Scientist: The target is a bacterial N-acetyltransferase domain-containing protein: MNYKIIRLTDNPALKEQAAQWFHEKWNIPLAAYMESMEACLTDKSPVPQWYLAIENNRIIGGLGVIENDFHNRKDLTPNVCAVYIEQDKRGNGIAGALLDYVCADMKEKGIDALYLLTDHTAFYERYGWEFFCMVQGDGEPELSRMYVHRG

The starting design is a 72-residue minibinder: SNEEKDLDSPEAAREAIAELPDGTRLKIWIFSEEGKILEYLPVRAGEEAREALERVKEKYGERLRVIFFVLN

The two are predicted to dock like this:
Amino acid sequence: MNYKIIRLTDNPALKEQAAQWFHEKWNIPLAAYMESMEACLTDKSPVPQWYLAIENNRIIGGLGVIENDFHNRKDLTPNVCAVYIEQDKRGNGIAGALLDYVCADMKEKGIDALYLLTDHTAFYERYGWEFFCMVQGDGEPELSRMYVHRG
Amino acid sequence: SNEEKDLDSPEAAREAIAELPDGTRLKIWIFSEEGKILEYLPVRAGEEAREALERVKEKYGERLRVIFFVLN
Repeated sequence: MNYKIIRLTDNPALKEQAAQWFHEKWNIPLAAYMESMEACLTDKSPVPQWYLAIENNRIIGGLGVIENDFHNRKDLTPNVCAVYIEQDKRGNGIAGALLDYVCADMKEKGIDALYLLTDHTAFYERYGWEFFCMVQGDGEPELSRMYVHRG
Repeated sequence: SNEEKDLDSPEAAREAIAELPDGTRLKIWIFSEEGKILEYLPVRAGEEAREALERVKEKYGERLRVIFFVLN
């Protein structure tokens, strides 16, 4: 399997393609992804940032780092969000590679704690993330799991 | 179904939401004219949505883009 992981900041021509790809995977408006990705390209802050796994000019996976992934704990920031791997590419370690990449990139920028909201159990532990607490997702009736990764 | 509606004011959004059964779960996104996200409002159709959109109109005025998703 031959893919590479890239940052949107280093690949600004991909903004529209990336926003559309995430929009197709999640129930979040295209306009919201475009706004975050424009901030990624124009702000000097390390957050927001977006990351893609690309094979043969196809986006096969991705994730973002944003200030808050729509939950009640505003102090648990920044957040890794939108972790997605194309179904035909799962089981090849791509999610782990993306998570390792973002942790290293954020650490280089002085961000040594990252938070991740999920309903999964026993998945992110494999990549060095630790359960931290339960949080209330915006508009969700059930609490969700917040994980932390310390670099 | 995850039907998306893209409206050019809180009032247009209120009208579109009024066509939905009360209690329908919605995810409402409020954008400025320039495209900046101002608020995210996970609410139910009916009084909750009407009150939320009235508060948004009072806070930001009427020149807003409102996008919402209908959840089942």

Where do they meet?

Colleague: Binder Trp29, Phe31, Ile67 and Phe69 gather around the target's Asn27–Ile28–Pro29 loop and helical Ala31 and Ala32, while binder Asn2 hydrogen-bonds to Asn27. Binder Ile37 lies against target Ala32 and Glu35, and binder Tyr40 and Pro42 together cover target Phe70, Asp138 and Gly139. All structures and outcomes here are model predictions, not experimental findings.

Scientist: What does E4R do in the binder's first strand?

Colleague: Computed binding goes down sharply. Glu4 only grazes target His23, and the arginine variant cannot be placed reliably. So light a contact doesn't explain the loss.

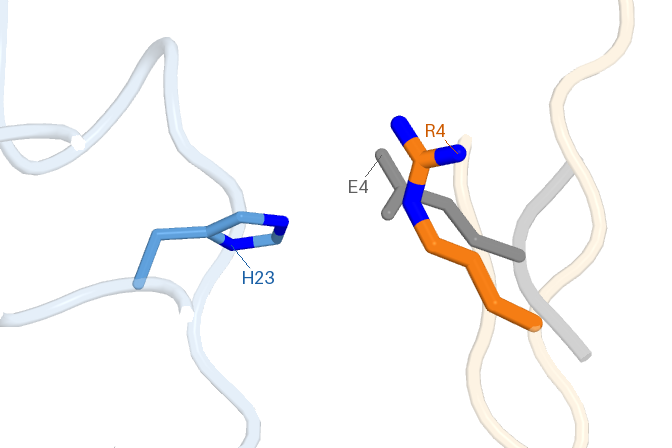
E4R beside target His23, with the old side chain gray, the new one orange and target residues blue. Here and below, any dashes link polar atoms that lie close in one sampled model; the description keeps to bonds found in a majority of the models.

Scientist: And W29A with F31W, in the second strand?

Colleague: The calculation strongly disfavors them. Trp29 rests on target Ile28, Pro29, Ala32 and Phe70, and Phe31 on target Pro29, Ala31 and Ala32. The variant has no dependable binding mode. Lost nonpolar surface or crowding could be responsible, but neither substitution is isolated.

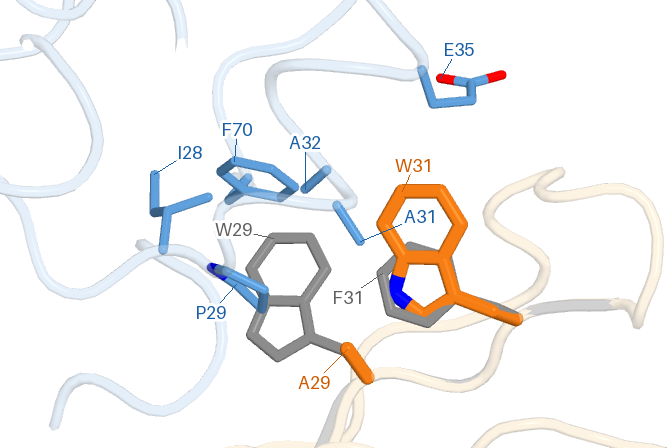
W29A and F31W laid onto the earlier design's pose, near target Ile28, Pro29, Ala31, Ala32 and Phe70.

Scientist: What about R25V, on that strand?

Colleague: Computed binding is essentially unchanged, so the start remains the working design. Arg25 brushes target Gly139, and valine makes no lasting contact. Binder Phe69 gains packing against target His23, while binder Asn2 loses packing against target Asn27.

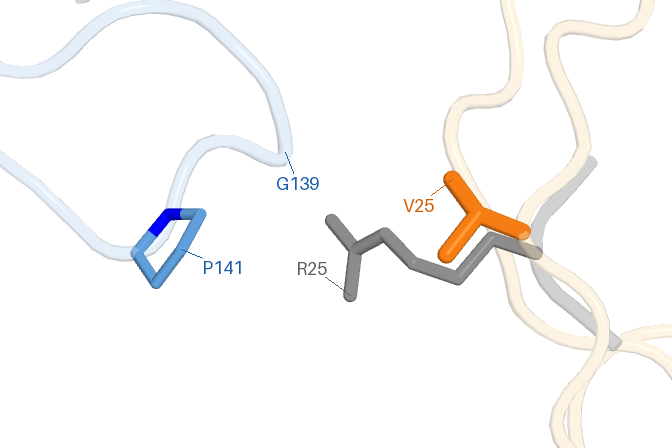
R25V near target Gly139 and Pro141.

Scientist: F69A, in the fourth strand?

Colleague: It is expected to reduce affinity. The phenyl ring covers target Asn27, Ile28 and Pro29, and with alanine the binder's placement becomes uncertain. A methyl group probably cannot span that loop.

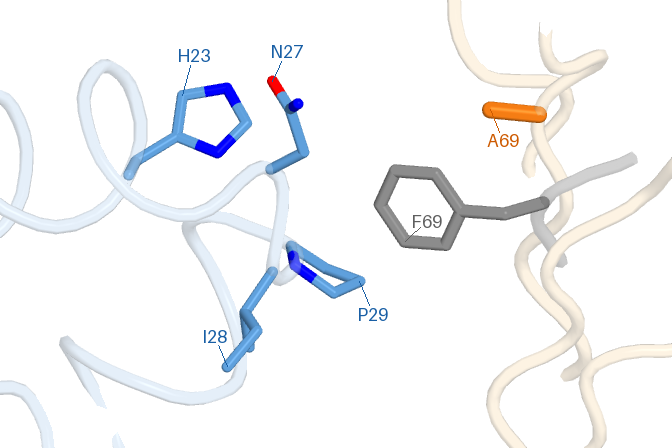
F69A with target His23, Asn27, Ile28 and Pro29.

Scientist: How does N2L fare, in the N-terminal loop?

Colleague: Computed binding goes up, and Leu2 enters the working design. It gives up asparagine's hydrogen bond to target Asn27 but keeps the packing, and binder Lys27 gains a salt bridge to target Glu140. The old bond may be worth little in competition with water.

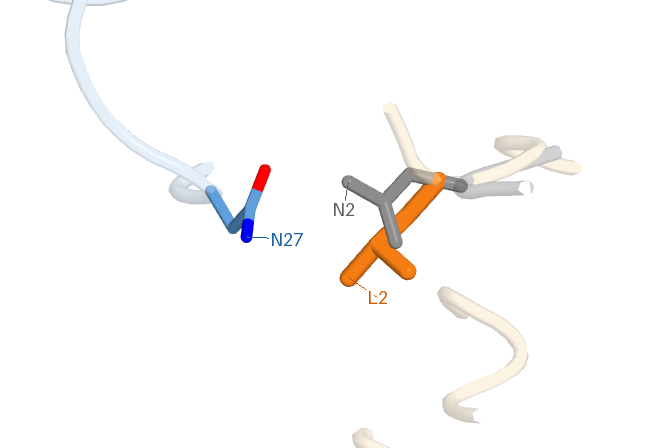
N2L beside target Asn27.

Scientist: And K36H, in the loop after strand two?

Colleague: It is inferior by the score. Lys36 hardly reaches target Glu35, whereas histidine hydrogen-bonds to it. Losing a positive charge near that carboxylate may cost more than the bond returns.

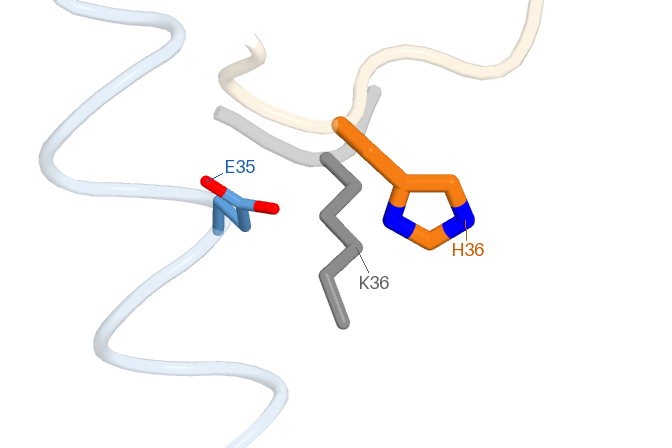
K36H beside target Glu35.

Scientist: What happens with F69Y?

Colleague: The calculation favors it, and it is kept. Tyrosine preserves the ring's packing against target Asn27, Ile28 and Pro29, and binder Leu2 gains a backbone hydrogen bond to Asn27. The hydroxyl has no evident partner, so the benefit may be indirect.

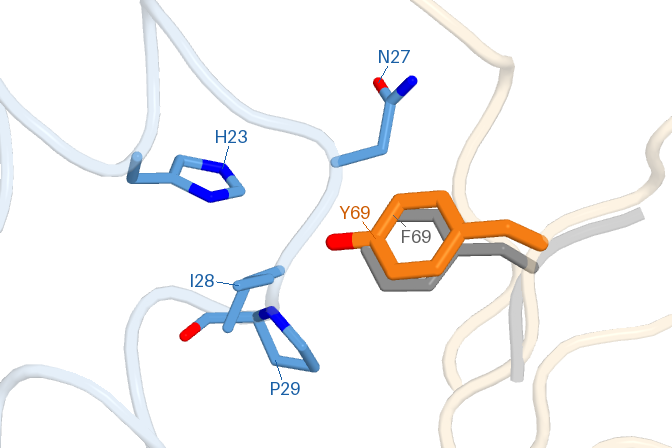
F69Y with target His23, Asn27, Ile28 and Pro29.

Scientist: Suppose F31P comes with Y40W, in strand three?

Colleague: Computed binding falls steeply. Phe31 had covered target Pro29, Ala31 and Ala32, and Tyr40 target Phe70, but now no convincing complex emerges. Proline may disrupt the strand, or tryptophan may be too bulky; their effects can't be separated.

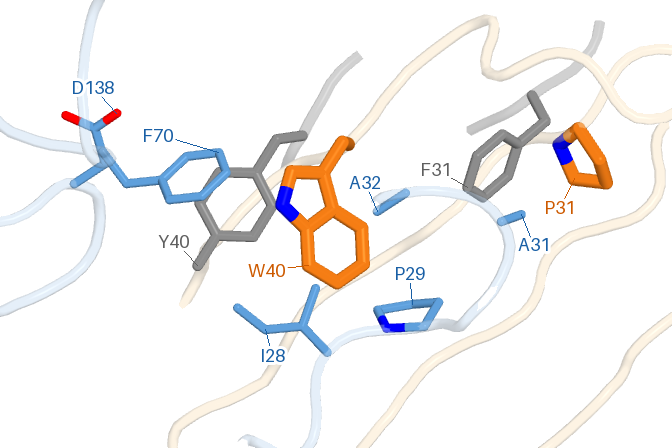
F31P and Y40W near target Pro29, Ala31, Ala32, Phe70 and Asp138.

Scientist: What of the loop substitution G61R?

Colleague: It is disfavored by the calculation. Neither residue holds a target contact, though binder Lys36 stops packing against target Glu35. The contacts explain little; perhaps this loop needs glycine's backbone freedom.

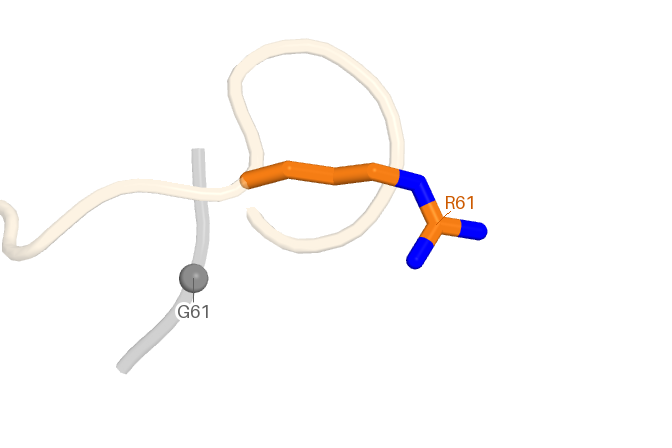
G61R, with no target residue close enough to draw.

Scientist: And L2H together with Y69D?

Colleague: They are expected to reduce affinity greatly. Leu2 had packed and backbone-bonded to target Asn27, with Tyr69 across target Asn27 through Pro29; the variant has no trustworthy placement. Aspartate seems ill suited to that largely nonpolar patch, though histidine may contribute.

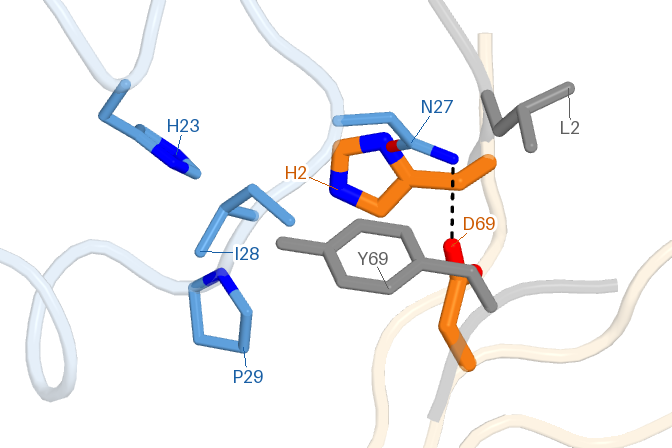
L2H and Y69D with target His23, Asn27, Ile28 and Pro29.

Scientist: How about I37L, in the loop before strand three?

Colleague: It is superior by the score and carries forward. Isoleucine packs against target Ala32 and Glu35, with a backbone hydrogen bond to Glu35, whereas leucine just skims Glu35. Binder Lys36 also loses its packing there, so the contacts don't explain the gain.

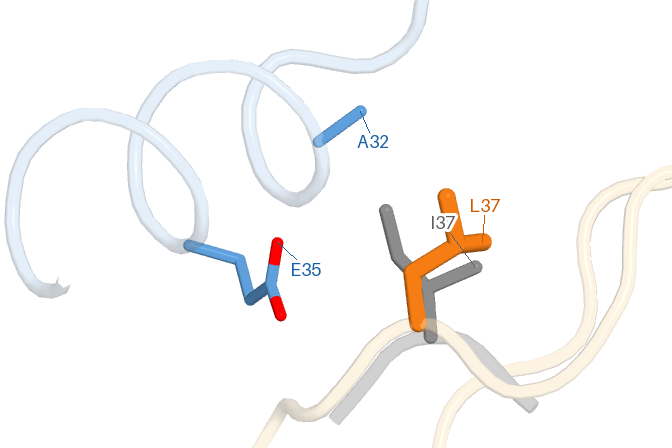
I37L beside target Ala32 and Glu35.

Scientist: What about P42A, in strand three, plus Y69F?

Colleague: Computed binding goes far down. Pro42 touches target Asp138 and Gly139, alanine only Gly139. Phe69 keeps tyrosine's loop contacts, but binder Phe31 leaves target Pro29. Given the earlier preference for tyrosine, both substitutions may contribute.

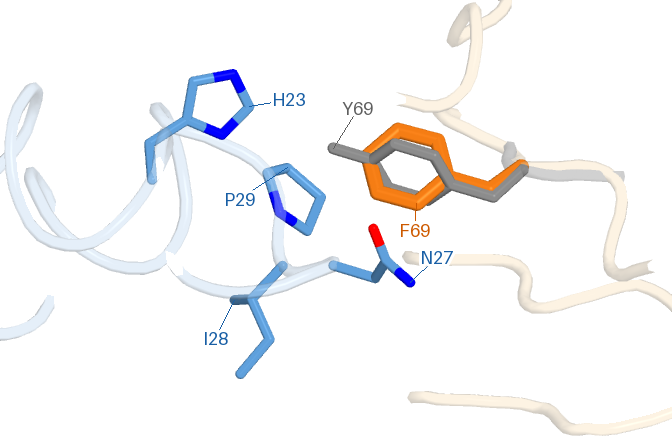
Y69F with target His23, Asn27, Ile28 and Pro29.

Scientist: And K27R in strand two, with K57E in helix two?

Colleague: The pair is expected to enhance affinity, and both join the working design. Arg27 retains lysine's salt bridge to target Glu140, while position 57 has no steady target contact either way. Arginine's broad guanidinium may pair better with the carboxylate, but neither substitution can take sole credit.

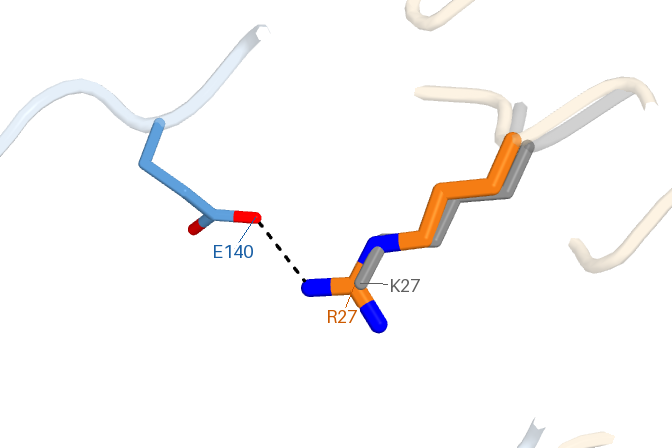
K27R beside target Glu140.

Scientist: What does L37R do?

Colleague: Computed binding stays about level, so leucine remains. In the working design, Leu37 makes a backbone hydrogen bond to target Glu35. Arginine instead leans on target Phe70, while binder Tyr40 loses packing against target Asp138. These changes may cancel.

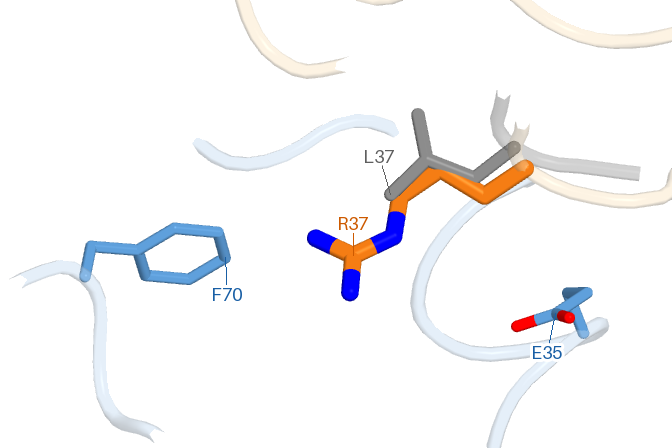
L37R with target Glu35 and Phe70.

Scientist: And Y69L?

Colleague: It is far inferior by the score. Of tyrosine's target partners, leucine keeps Asn27 but loses Ile28 and Pro29. Binder Leu2 loses its backbone bond, and binder Trp29 comes away from target Ala32 and Phe70. The flat ring may help seat the whole interface.

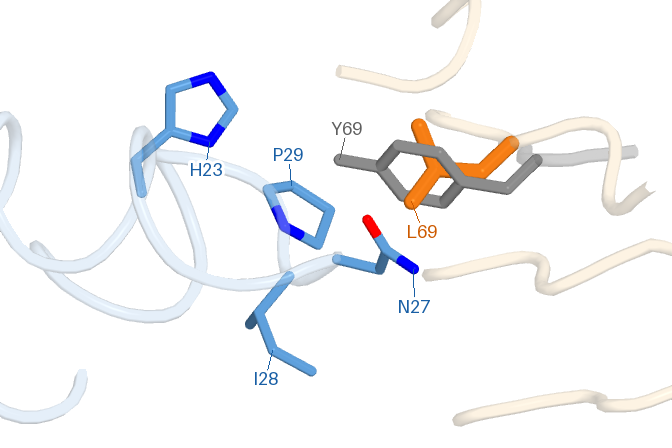
Y69L with target His23, Asn27, Ile28 and Pro29.

Scientist: How does P42E fare?

Colleague: The calculation heavily disfavors it. Glutamate keeps proline's contact with target Gly139 but not Asp138, and binder Trp29 loses target Ala32. A negative charge is plausibly repelled by this acidic loop.

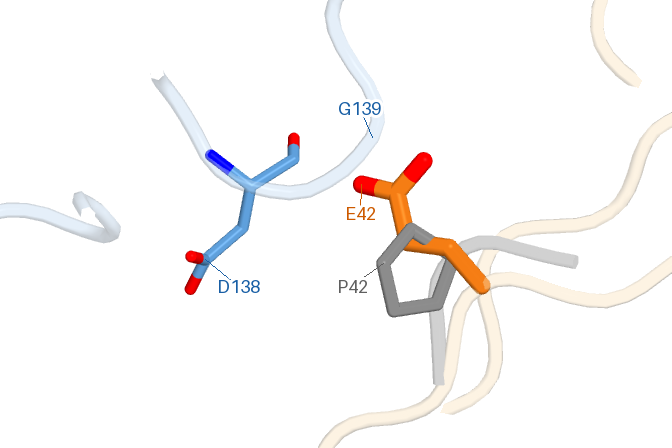
P42E beside target Asp138 and Gly139.

Scientist: And P42A alone?

Colleague: Computed binding goes down. Here alanine keeps target Asp138 and loses Gly139, and binder Phe31 again leaves target Pro29. Binder Arg27 gains packing against Gly139 and a hydrogen bond to its backbone, apparently too little to compensate. Proline's rigid ring may fit this loop better than either replacement.

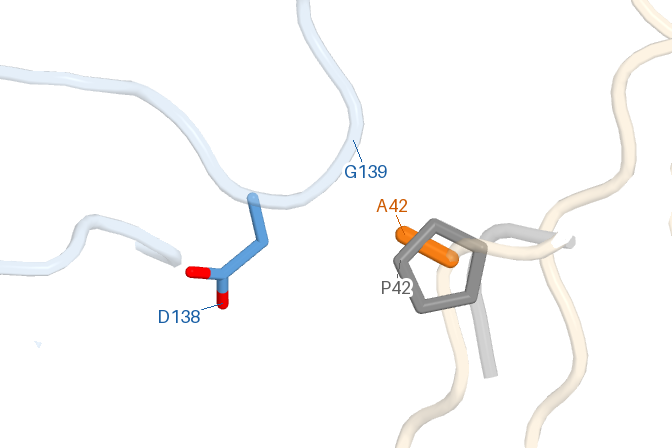
P42A beside target Asp138 and Gly139.

Scientist: What about Y40Q?

Colleague: It is expected to reduce affinity substantially. Tyrosine lies against target Phe70 and Asp138. Glutamine still touches Phe70 and hydrogen-bonds to Asp138, whose backbone also gains a bond from binder Arg27. Those bonds seem a poor exchange for a broad aromatic face.

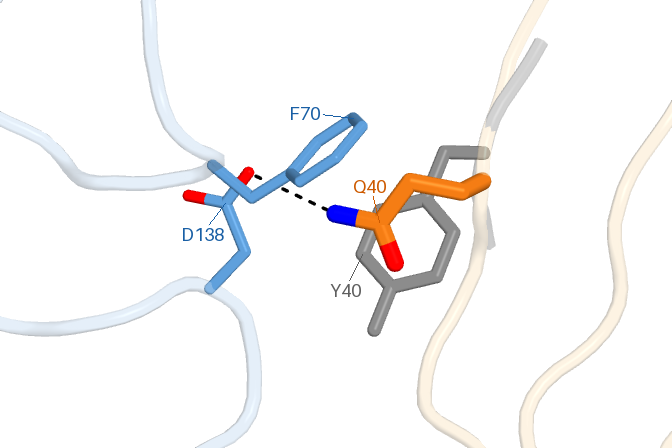
Y40Q with target Phe70 and Asp138.

Scientist: And Y69M?

Colleague: Computed binding drops sharply. Methionine reaches target Asn27, Ile28 and Pro29 just as tyrosine does, but binder Leu2 loses its backbone bond and binder Phe31 slips off Pro29. A flexible chain may touch the same residues without supporting its neighbors as a ring would.

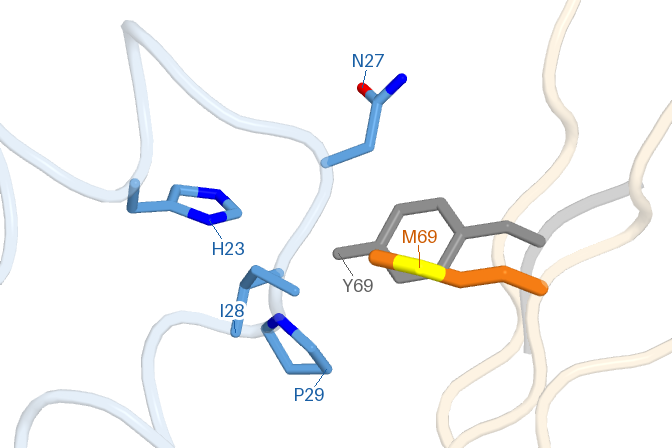
Y69M with target His23, Asn27, Ile28 and Pro29.

Scientist: Which design comes out best overall?

Colleague: The one carrying N2L, K27R, I37L, K57E and F69Y: SLEEKDLDSPEAAREAIAELPDGTRLRIWIFSEEGKLLEYLPVRAGEEAREALERVEEKYGERLRVIFYVLN

It is far superior to the start by the score, and its interface is confidently predicted.

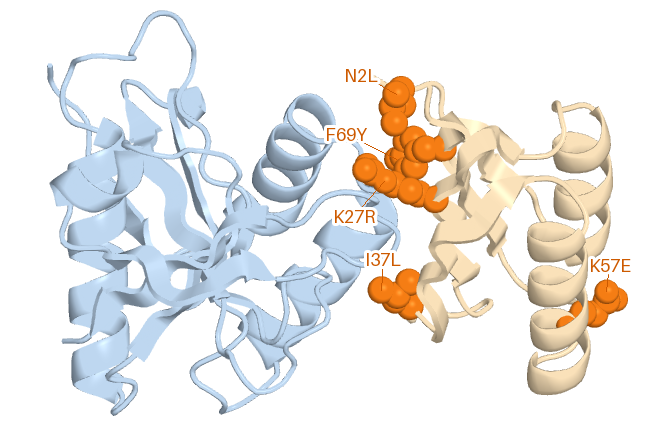
The final complex, with the target pale blue, the binder pale orange and side chains that differ from the start as orange spheres.

Scientist: So what does this target want from a binder?

Colleague: The predictions favor an aromatic face around target Ile28 and Pro29, built from binder Trp29, Phe31 and Tyr69 with support from Ile67, although positions 29 and 31 change only in paired substitutions. At 69, tyrosine is preferred to phenylalanine, and alanine, leucine and methionine all lose ground. They also favor a ring at binder position 40, against target Phe70 and Asp138, and proline at 42, against target Asp138 and Gly139.

Around the rim, they favor binder Leu2 by target Asn27 and binder Leu37 by target Glu35. Binder Arg25 and Arg27 both form salt bridges to target Glu140 in the final model, though Arg25 is replaceable in the starting design.

They argue against shrinking the aromatic side chains, putting an acid at binder position 42, and making E4R, K36H or G61R. An added hydrogen bond is no assurance of better predicted binding when it costs a ring or a complementary charge.